Side-chain swaps in a nanobody against a phosphopantetheine-binding protein

Our target is a phosphopantetheine-binding protein from Actinomycetes, or possibly one domain of it. The site is a mostly helical surface where hydrophobic side chains lie among polar and charged ones.

Target sequence: MDESKKVQTMESSPRSHSADLDFSGSADVLELVRSVWRDVLDFEPDDDIGFFDSGGDSHLLFVLVDRLSKASGQKLKTIEVLKADTVSGQADLLIRLRQAQPENSTDDS

Starting nanobody: QVQLVESGGGLVQAGGSLRLSCAASGFDLGNIFRAWYRQAPGKEREWVAAILLDGSLIKYADSVKGRFTISRDNAKNTVYLQMNSLKPEDTAVYYCYVAEEGEYWGQGTQVTVSA

Backbone model:
């Protein structure tokens, strides 16, 4: 009976993952996108107001796409980010793209 | 190589209209994003309008909403900016802009609106 190796790192002691967003939860993805917008626009965005309506422009959109790509580890295209429009929409985009990429073969834990 | 050629600029009286064209060549990705910018003397280049060529998104700067209309003719790989109710403040060089793998600008076309 192997009781010494159950989920000893799990249930009772929630892991402290304060530094890195892991893309697993929609709230974590939302905060990642929100933080990138904050950097690009230099103010706190509303999650449901579009990038151009929030003071963005086409050049800032190019910067946003680059920074979202780097922060998420996804190779994003300007057209995808633009069509998603809002912080919320772009968070949904990132979640969908990760789900369409089922490979976690480089995960050595 | 992507080339963007603007045309349609000129001199017009306040309240008048002009239509600008931006023809693209050298690379055709179908689902590309195109924008108009303008730069008045001594000012930073400012965004005016943007369009997705599939028609799913059109956006305008607040200063031109209701007066300017961006549109497309995909068969000619051309985007248009219809400018109505022109004001002297609209005087600028207007540039076509594309962002794909990089940023690309046209040569610009001068629009001058006299009082």
């Amino acid at each position: 009976m192997d009781e010494s190796k159950k989920v000893q790192t799990m249930e009772s002691s929630p892991r402290s993952h304060s530094a890195d967003l892991d893309f697993s939860g929609s709230a974590d993805v939302l905060e990642l996108v929100r933080s990138v917008w904050r950097d690009v626009l230099d103010f706190e965005p509303d999650d449901d107001i579009g990038f151009f309506d929030s003071g963005g422009d086409s050049h800032l959109l190019f910067v946003l796409v680059d920074r979202l790509s780097k922060a998420s580890g996804q190779k994003l295209k300007t057209i995808e980010v633009l069509k998603a429009d809002t912080v919320s929409g772009q968070a949904d985009l990132l979640i969908r793209l990760r789900q369409a990429q089922p490979e976690n073969s480089t995960d050595d834990s | 190589q992507v080339q963007l050629v603007e045309s349609g600029g000129g001199l017009v009286q306040a309240g008048g209209s002009l239509r600008l064209s931006c023809a693209a060549s050298g690379f055709d990705l179908g689902n590309i994003f195109r924008a108009w910018y303008r730069q008045a003397p001594g000012k930073e280049r400012e965004w005016v309008a943007a369009i997705l060529l599939d028609g799913s998104l059109i956006k305008y700067a607040d200063s031109v909403k209701g007066r300017f209309t961006i549109s497309r003719d995909n068969a000619k790989n051309t985007v248009y900016l219809q400018m109505n109710s022109l004001k002297p403040e609209d005087t600028a060089v207007y540039y076509c802009y594309v962002a794909e793998e990089g940023e690309y600008w046209g040569q610009g076309t001068q629009v001058t609106v006299s009082a």

The target's helices contribute Phe52, Asp53, Ser58, His59, Leu61, Phe62, Ile79, Leu82 and Lys83 to the site, and its loops add Asp57 and Lys77. Numbering runs sequentially along each chain, with no antibody scheme. All structures and binding outcomes here are computed estimates, and none has been measured. Each variant is made from, and compared with, the best design so far, which we call the parent.

Q: E101D: good idea or bad idea for binding?

A: Neither, really. Predicted binding holds steady, and the parent stays. Neither glutamate nor the shorter aspartate makes a lasting target contact from this CDR3 position, and the charge is the same, so there is probably little to gain or lose.

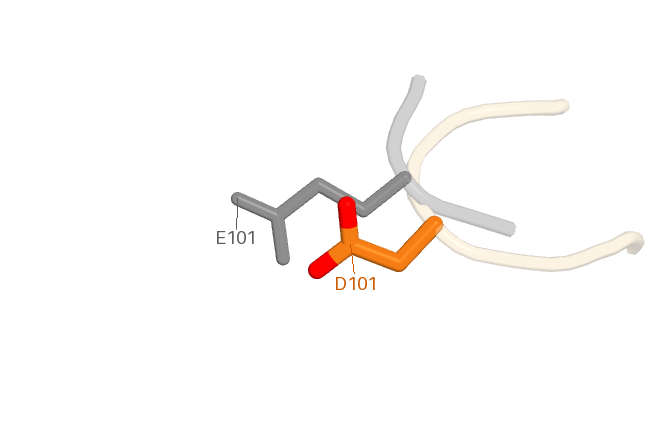
E101D, with no target residue near enough to draw; close-ups show the old side chain in gray, the new one in orange and target residues in blue. These views use one predicted model apiece and draw its polar contacts as dashes; a bond that most other predictions lack is treated as absent in the text.

Q: Sort E103H into one of three bins: stronger binder, weaker binder, or no change.

A: A much weaker binder, by prediction. In the parent's CDR3, Glu103 hydrogen-bonds to the target's His59 and rests against its Phe62. With histidine there, the nanobody cannot be placed reliably. A plausible reading is that a flexible carboxylate suits the target's histidine better than a second imidazole ring does.

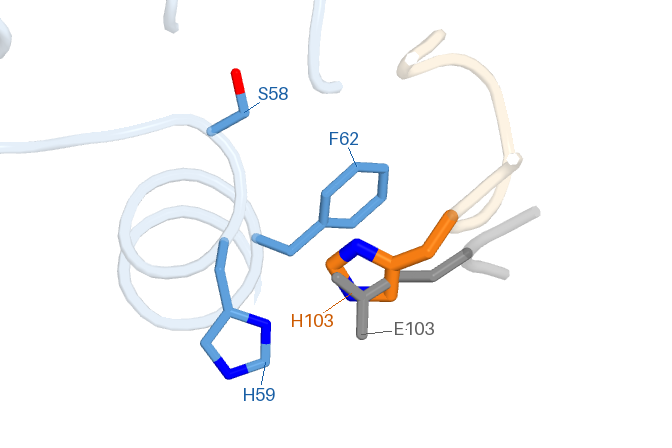
E103H beside the target's Ser58, His59 and Phe62.

Q: Is binding lost with E100K?

A: Yes, predicted binding declines. Glu100 in CDR3 only grazes the target's Phe62 and Thr78, yet the lysine variant finds no dependable binding position. The charge reversal may matter, but such faint contacts do not explain the loss.

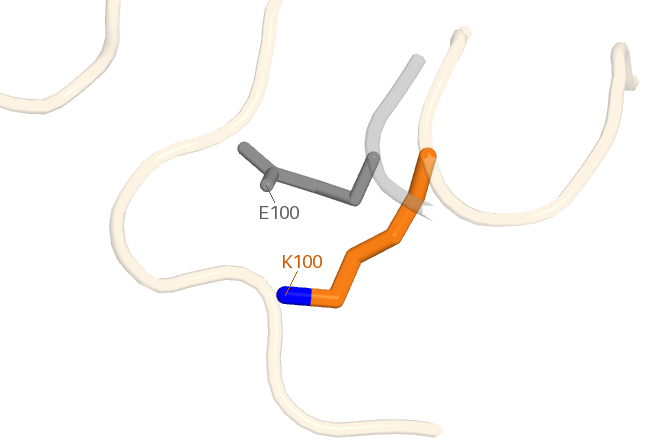
E100K, with no target residue close enough to show.

Q: Take F33D, L52N and D54E together: good idea or bad idea?

A: Bad idea; modelled binding drops sharply, and the arrangement of the complex becomes uncertain. In the parent, Phe33 of CDR1 lies against the target's Ser58, Leu61 and Leu82. In CDR2, Leu52 covers the target's Ile79, Leu82 and Lys83, while the binder's Asp54 forms a salt bridge with that lysine. Putting two polar groups against a largely greasy patch is a likely cause, though we cannot divide the blame among the three swaps.

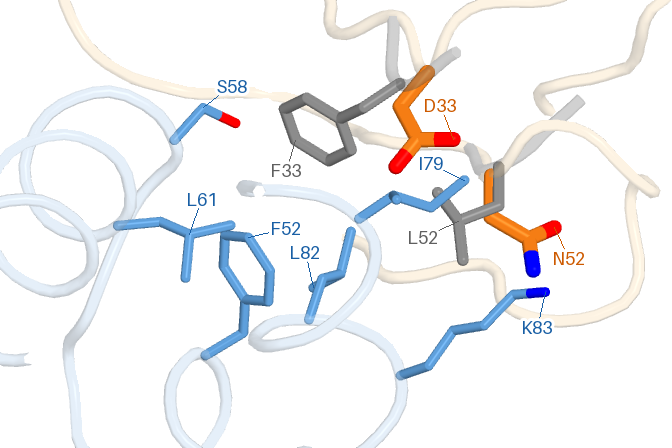
F33D and L52N overlaid on the parent's pose, near the target's Ser58, Leu61, Ile79, Leu82 and Lys83.

Q: Which bin takes N31E, L57W and E101D together: stronger, weaker, or no change?

A: Stronger, in the prediction, and this variant becomes the parent. In CDR2, Leu57 reaches only the target's Leu82, whereas the broad ring of Trp57 also meets the target's Phe52. Position 31 in CDR1 has no stable contact before or after, and the binder's Asp101 just brushes the target's Phe62. Tryptophan is the tempting explanation, but this variant alone cannot establish it.

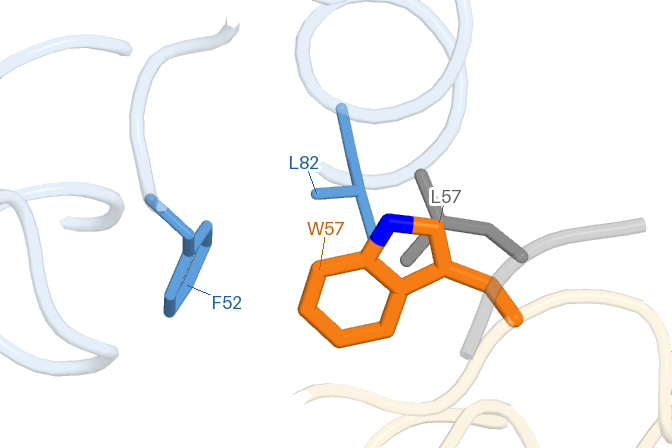
L57W beside the target's Phe52 and Leu82.

Q: Do we lose binding with W57L?

A: Yes, computed binding falls, so Trp57 stays. Leucine keeps the contact with the target's Leu82 and gives up the one with its Phe52. Because the binder's Glu31 and Asp101 remain in place, this reversal isolates a contribution from tryptophan, probably because its ring is wide enough to span both hydrophobic residues.

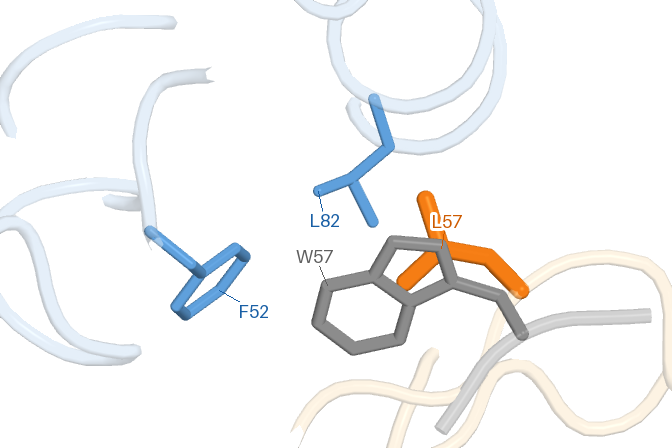
W57L with the target's Phe52 and Leu82.

Q: Now F33L: good idea or bad idea for binding?

A: Good idea; predicted affinity rises, and Leu33 joins the parent. Phenylalanine sits firmly against the target's Ser58, Leu61 and Leu82, while leucine only skims them. Meanwhile, the binder's framework Tyr37 gains contact with the target's Asp57. Perhaps a smaller hydrophobic side chain lets the neighboring surfaces settle together. Less contact at one position can go with a better interface overall.

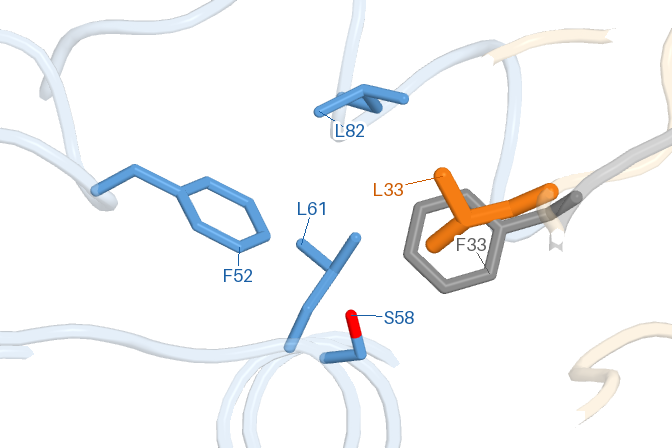
F33L among the target's Phe52, Ser58, Leu61 and Leu82.

Q: Where does L52I belong: stronger binder, weaker binder, or no change?

A: Essentially no change is predicted, and the parent keeps Leu52. Both isomers lie against the target's Ile79 and Leu82, which suggests that this hydrophobic patch accepts either branching pattern.

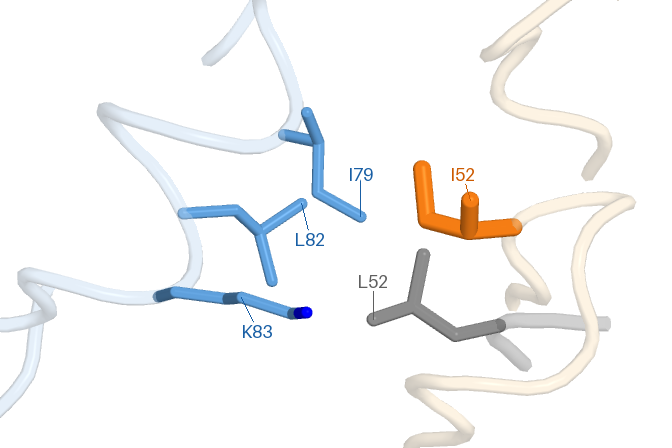
L52I beside the target's Ile79, Leu82 and Lys83.

Q: Is binding lost with S56G, Y97F and D101N combined?

A: Yes, predicted binding declines steeply. In CDR3, Phe97 still rests on the target's Ser58 and His59, but without tyrosine's hydroxyl it loses the hydrogen bond to the Ser58 backbone. In CDR2, Gly56 gives up serine's light touch on the target's Lys83. The binder's Asn101 grazes the target's Phe62, just as aspartate does. The missing hydrogen bond is a reasonable suspect, although the other swaps may share the cost.

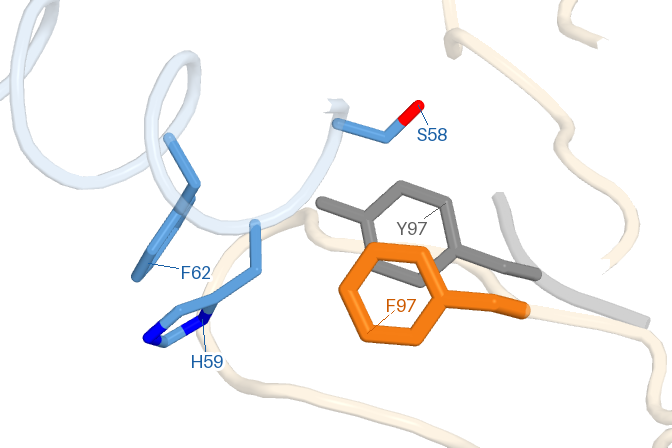
Y97F with the target's Ser58, His59 and Phe62.

Q: How about A35V: good idea or bad idea?

A: Bad idea; computed binding drops a long way. Ala35 in CDR1 makes only glancing contact with the target's Ser58, and the valine variant yields no trustworthy model of the complex. There may simply be no room for two more methyl groups.

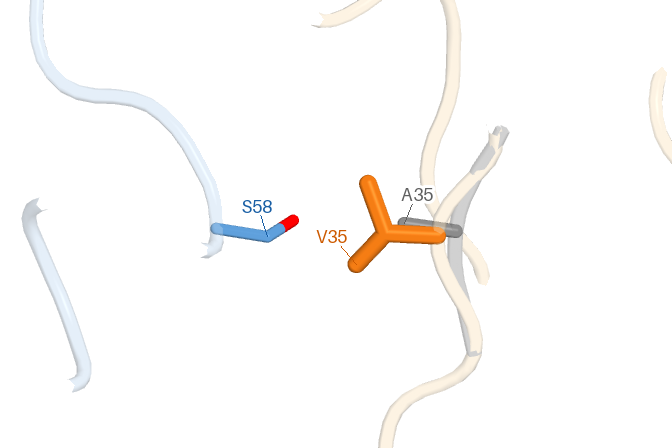
A35V overlaid on the parent's pose, beside the target's Ser58.

Q: Sort the trio L33P, E100H and E103Y: stronger, weaker, or no change?

A: Weaker, as modelled. The binder's Pro33 meets the target's Thr78 in place of leucine's light contacts, and its His100 loses glutamate's faint touch on the target's Phe62. The binder's Tyr103 still lies against the target's His59 and Phe62 but lacks glutamate's hydrogen bond to the histidine. Tyr97 of the binder bonds to that histidine instead, leaving the target's Ser58 backbone. This rearranged polar network may be less favorable, but no single swap can be held responsible.

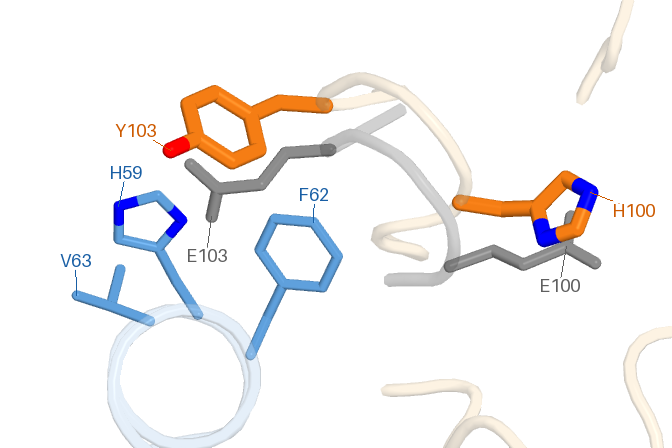
E103Y and E100H, with the parent overlaid on the variant's pose, near the target's His59, Phe62 and Val63.

Q: Does Y97L cost us binding?

A: Yes, a large loss is predicted. The parent's Tyr97 lies against the target's Ser58 and His59 and hydrogen-bonds to the Ser58 backbone. With leucine, no convincing placement emerges. Leucine has neither the reach nor the hydroxyl, so hydrophobicity alone seems insufficient here.

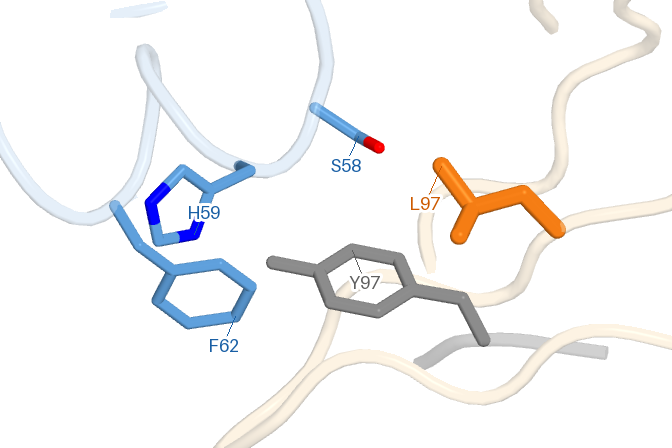
Y97L beside the target's Ser58, His59 and Phe62.

Q: A35N, K59T and D101T at once: good idea or bad idea?

A: Bad idea; expected binding falls heavily, and the nanobody's position is unresolved. In the parent's CDR2, Lys59 leans on the target's Phe52 and forms a salt bridge with its Asp53. Short, neutral threonine cannot supply that bridge. Asparagine also enlarges binder position 35 near the target's Ser58, where valine is already poorly tolerated, and Thr101 replaces an aspartate that brushes the target's Phe62. Any of these could contribute.

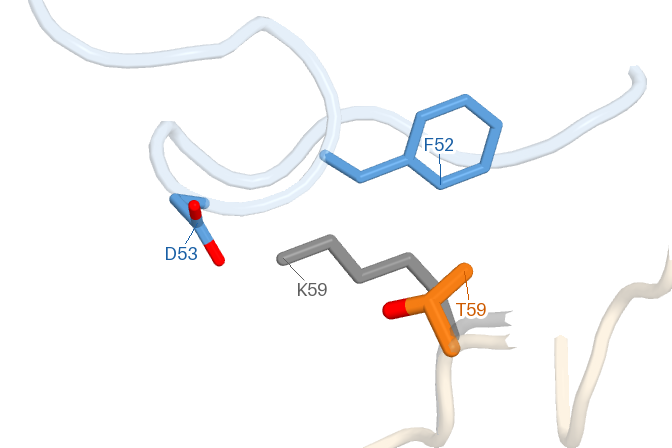
K59T overlaid on the parent's pose, with the target's Phe52 and Asp53.

Q: Pick a bin for D28T: stronger binder, weaker binder, or no change.

A: A stronger binder is predicted, and Thr28 is carried into the parent. Neither residue holds a target contact from this CDR1 position, so the contacts do not explain the gain. An effect on loop shape or overall charge is only a guess.

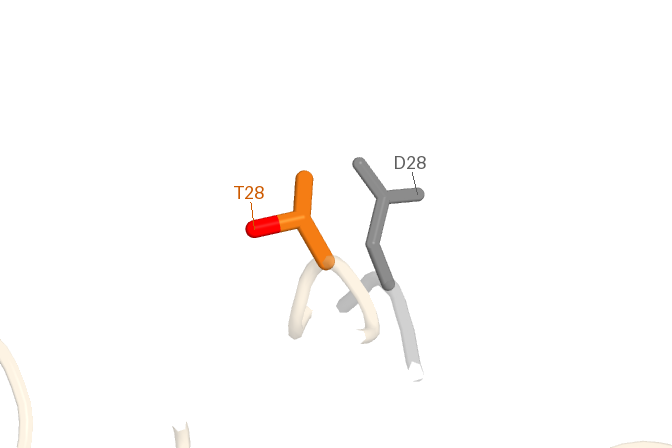
D28T, with no target residue within drawing range.

Q: Is binding lost with S56Q?

A: Yes, modelled binding declines. In the current parent, Ser56 hydrogen-bonds to the target's Lys83. Glutamine makes no lasting contact, and the binder's Tyr37 also loses its packing against the target's Asp57. Glutamine can form hydrogen bonds, but it is probably too long to make this one.

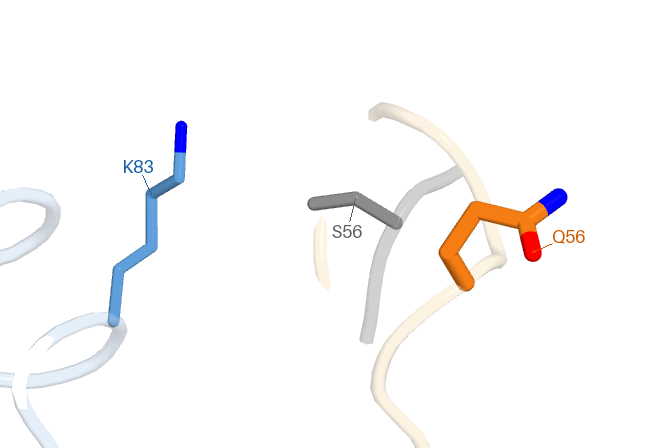
S56Q beside the target's Lys83.

Q: Y97V: good idea or bad idea for binding?

A: Bad idea; predicted binding plunges. Valine loses both tyrosine's packing against the target's Ser58 and its hydrogen bond to that residue's backbone. The binder's framework contacts shift too: Tyr37 trades packing on that serine for a hydrogen bond, and Trp47 loses its own hydrogen bond to it. Together with the leucine and phenylalanine variants, this suggests that position 97 needs a long side chain with a hydroxyl at its tip.

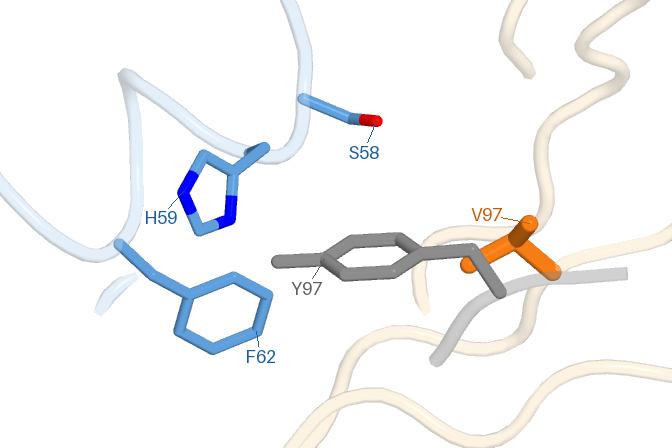
Y97V with the target's Ser58, His59 and Phe62.

The best design overall carries D28T, N31E, F33L, L57W and E101D. It is predicted to bind far better than the starting nanobody, with moderate confidence in the modelled interface.

Final sequence: QVQLVESGGGLVQAGGSLRLSCAASGFTLGEILRAWYRQAPGKEREWVAAILLDGSWIKYADSVKGRFTISRDNAKNTVYLQMNSLKPEDTAVYYCYVAEDGEYWGQGTQVTVSA

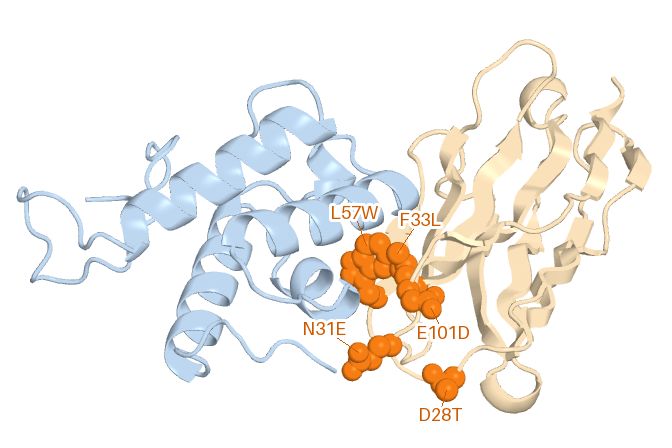
The whole final complex, with the target in pale blue, the binder in pale orange and side chains that differ from the start as orange spheres.

So what does this target want? Around its Asp57, Ser58 and His59, the predictions favor aromatic side chains that also make hydrogen bonds. The binder supplies Tyr97, along with framework Tyr37 and Trp47, though those two are never swapped. Nearby, glutamate is favored at binder position 103, where it bonds to the target's His59 and rests on its Phe62.

Across the target's Phe52, Ile79 and Leu82, the predictions favor hydrophobic cover, with tryptophan at binder position 57 and leucine or isoleucine at 52. At binder position 33, leucine is preferred to phenylalanine. The target's charges have matching partners: its Lys83 pairs with the binder's Asp54 and Ser56, and its Asp53 with the binder's Lys59. The binder's Thr28 is favored for reasons we cannot see, and its Glu31 ends up against the target's Ile79, although that swap is never tested alone.

The predictions argue against replacing the binder's Tyr97, enlarging Ala35, lengthening Ser56, reversing the charge of Glu100 or giving up the Glu103 carboxylate. More tentatively, since those swaps come in groups, they also discourage polar residues at binder positions 33 and 52 and the loss of Lys59.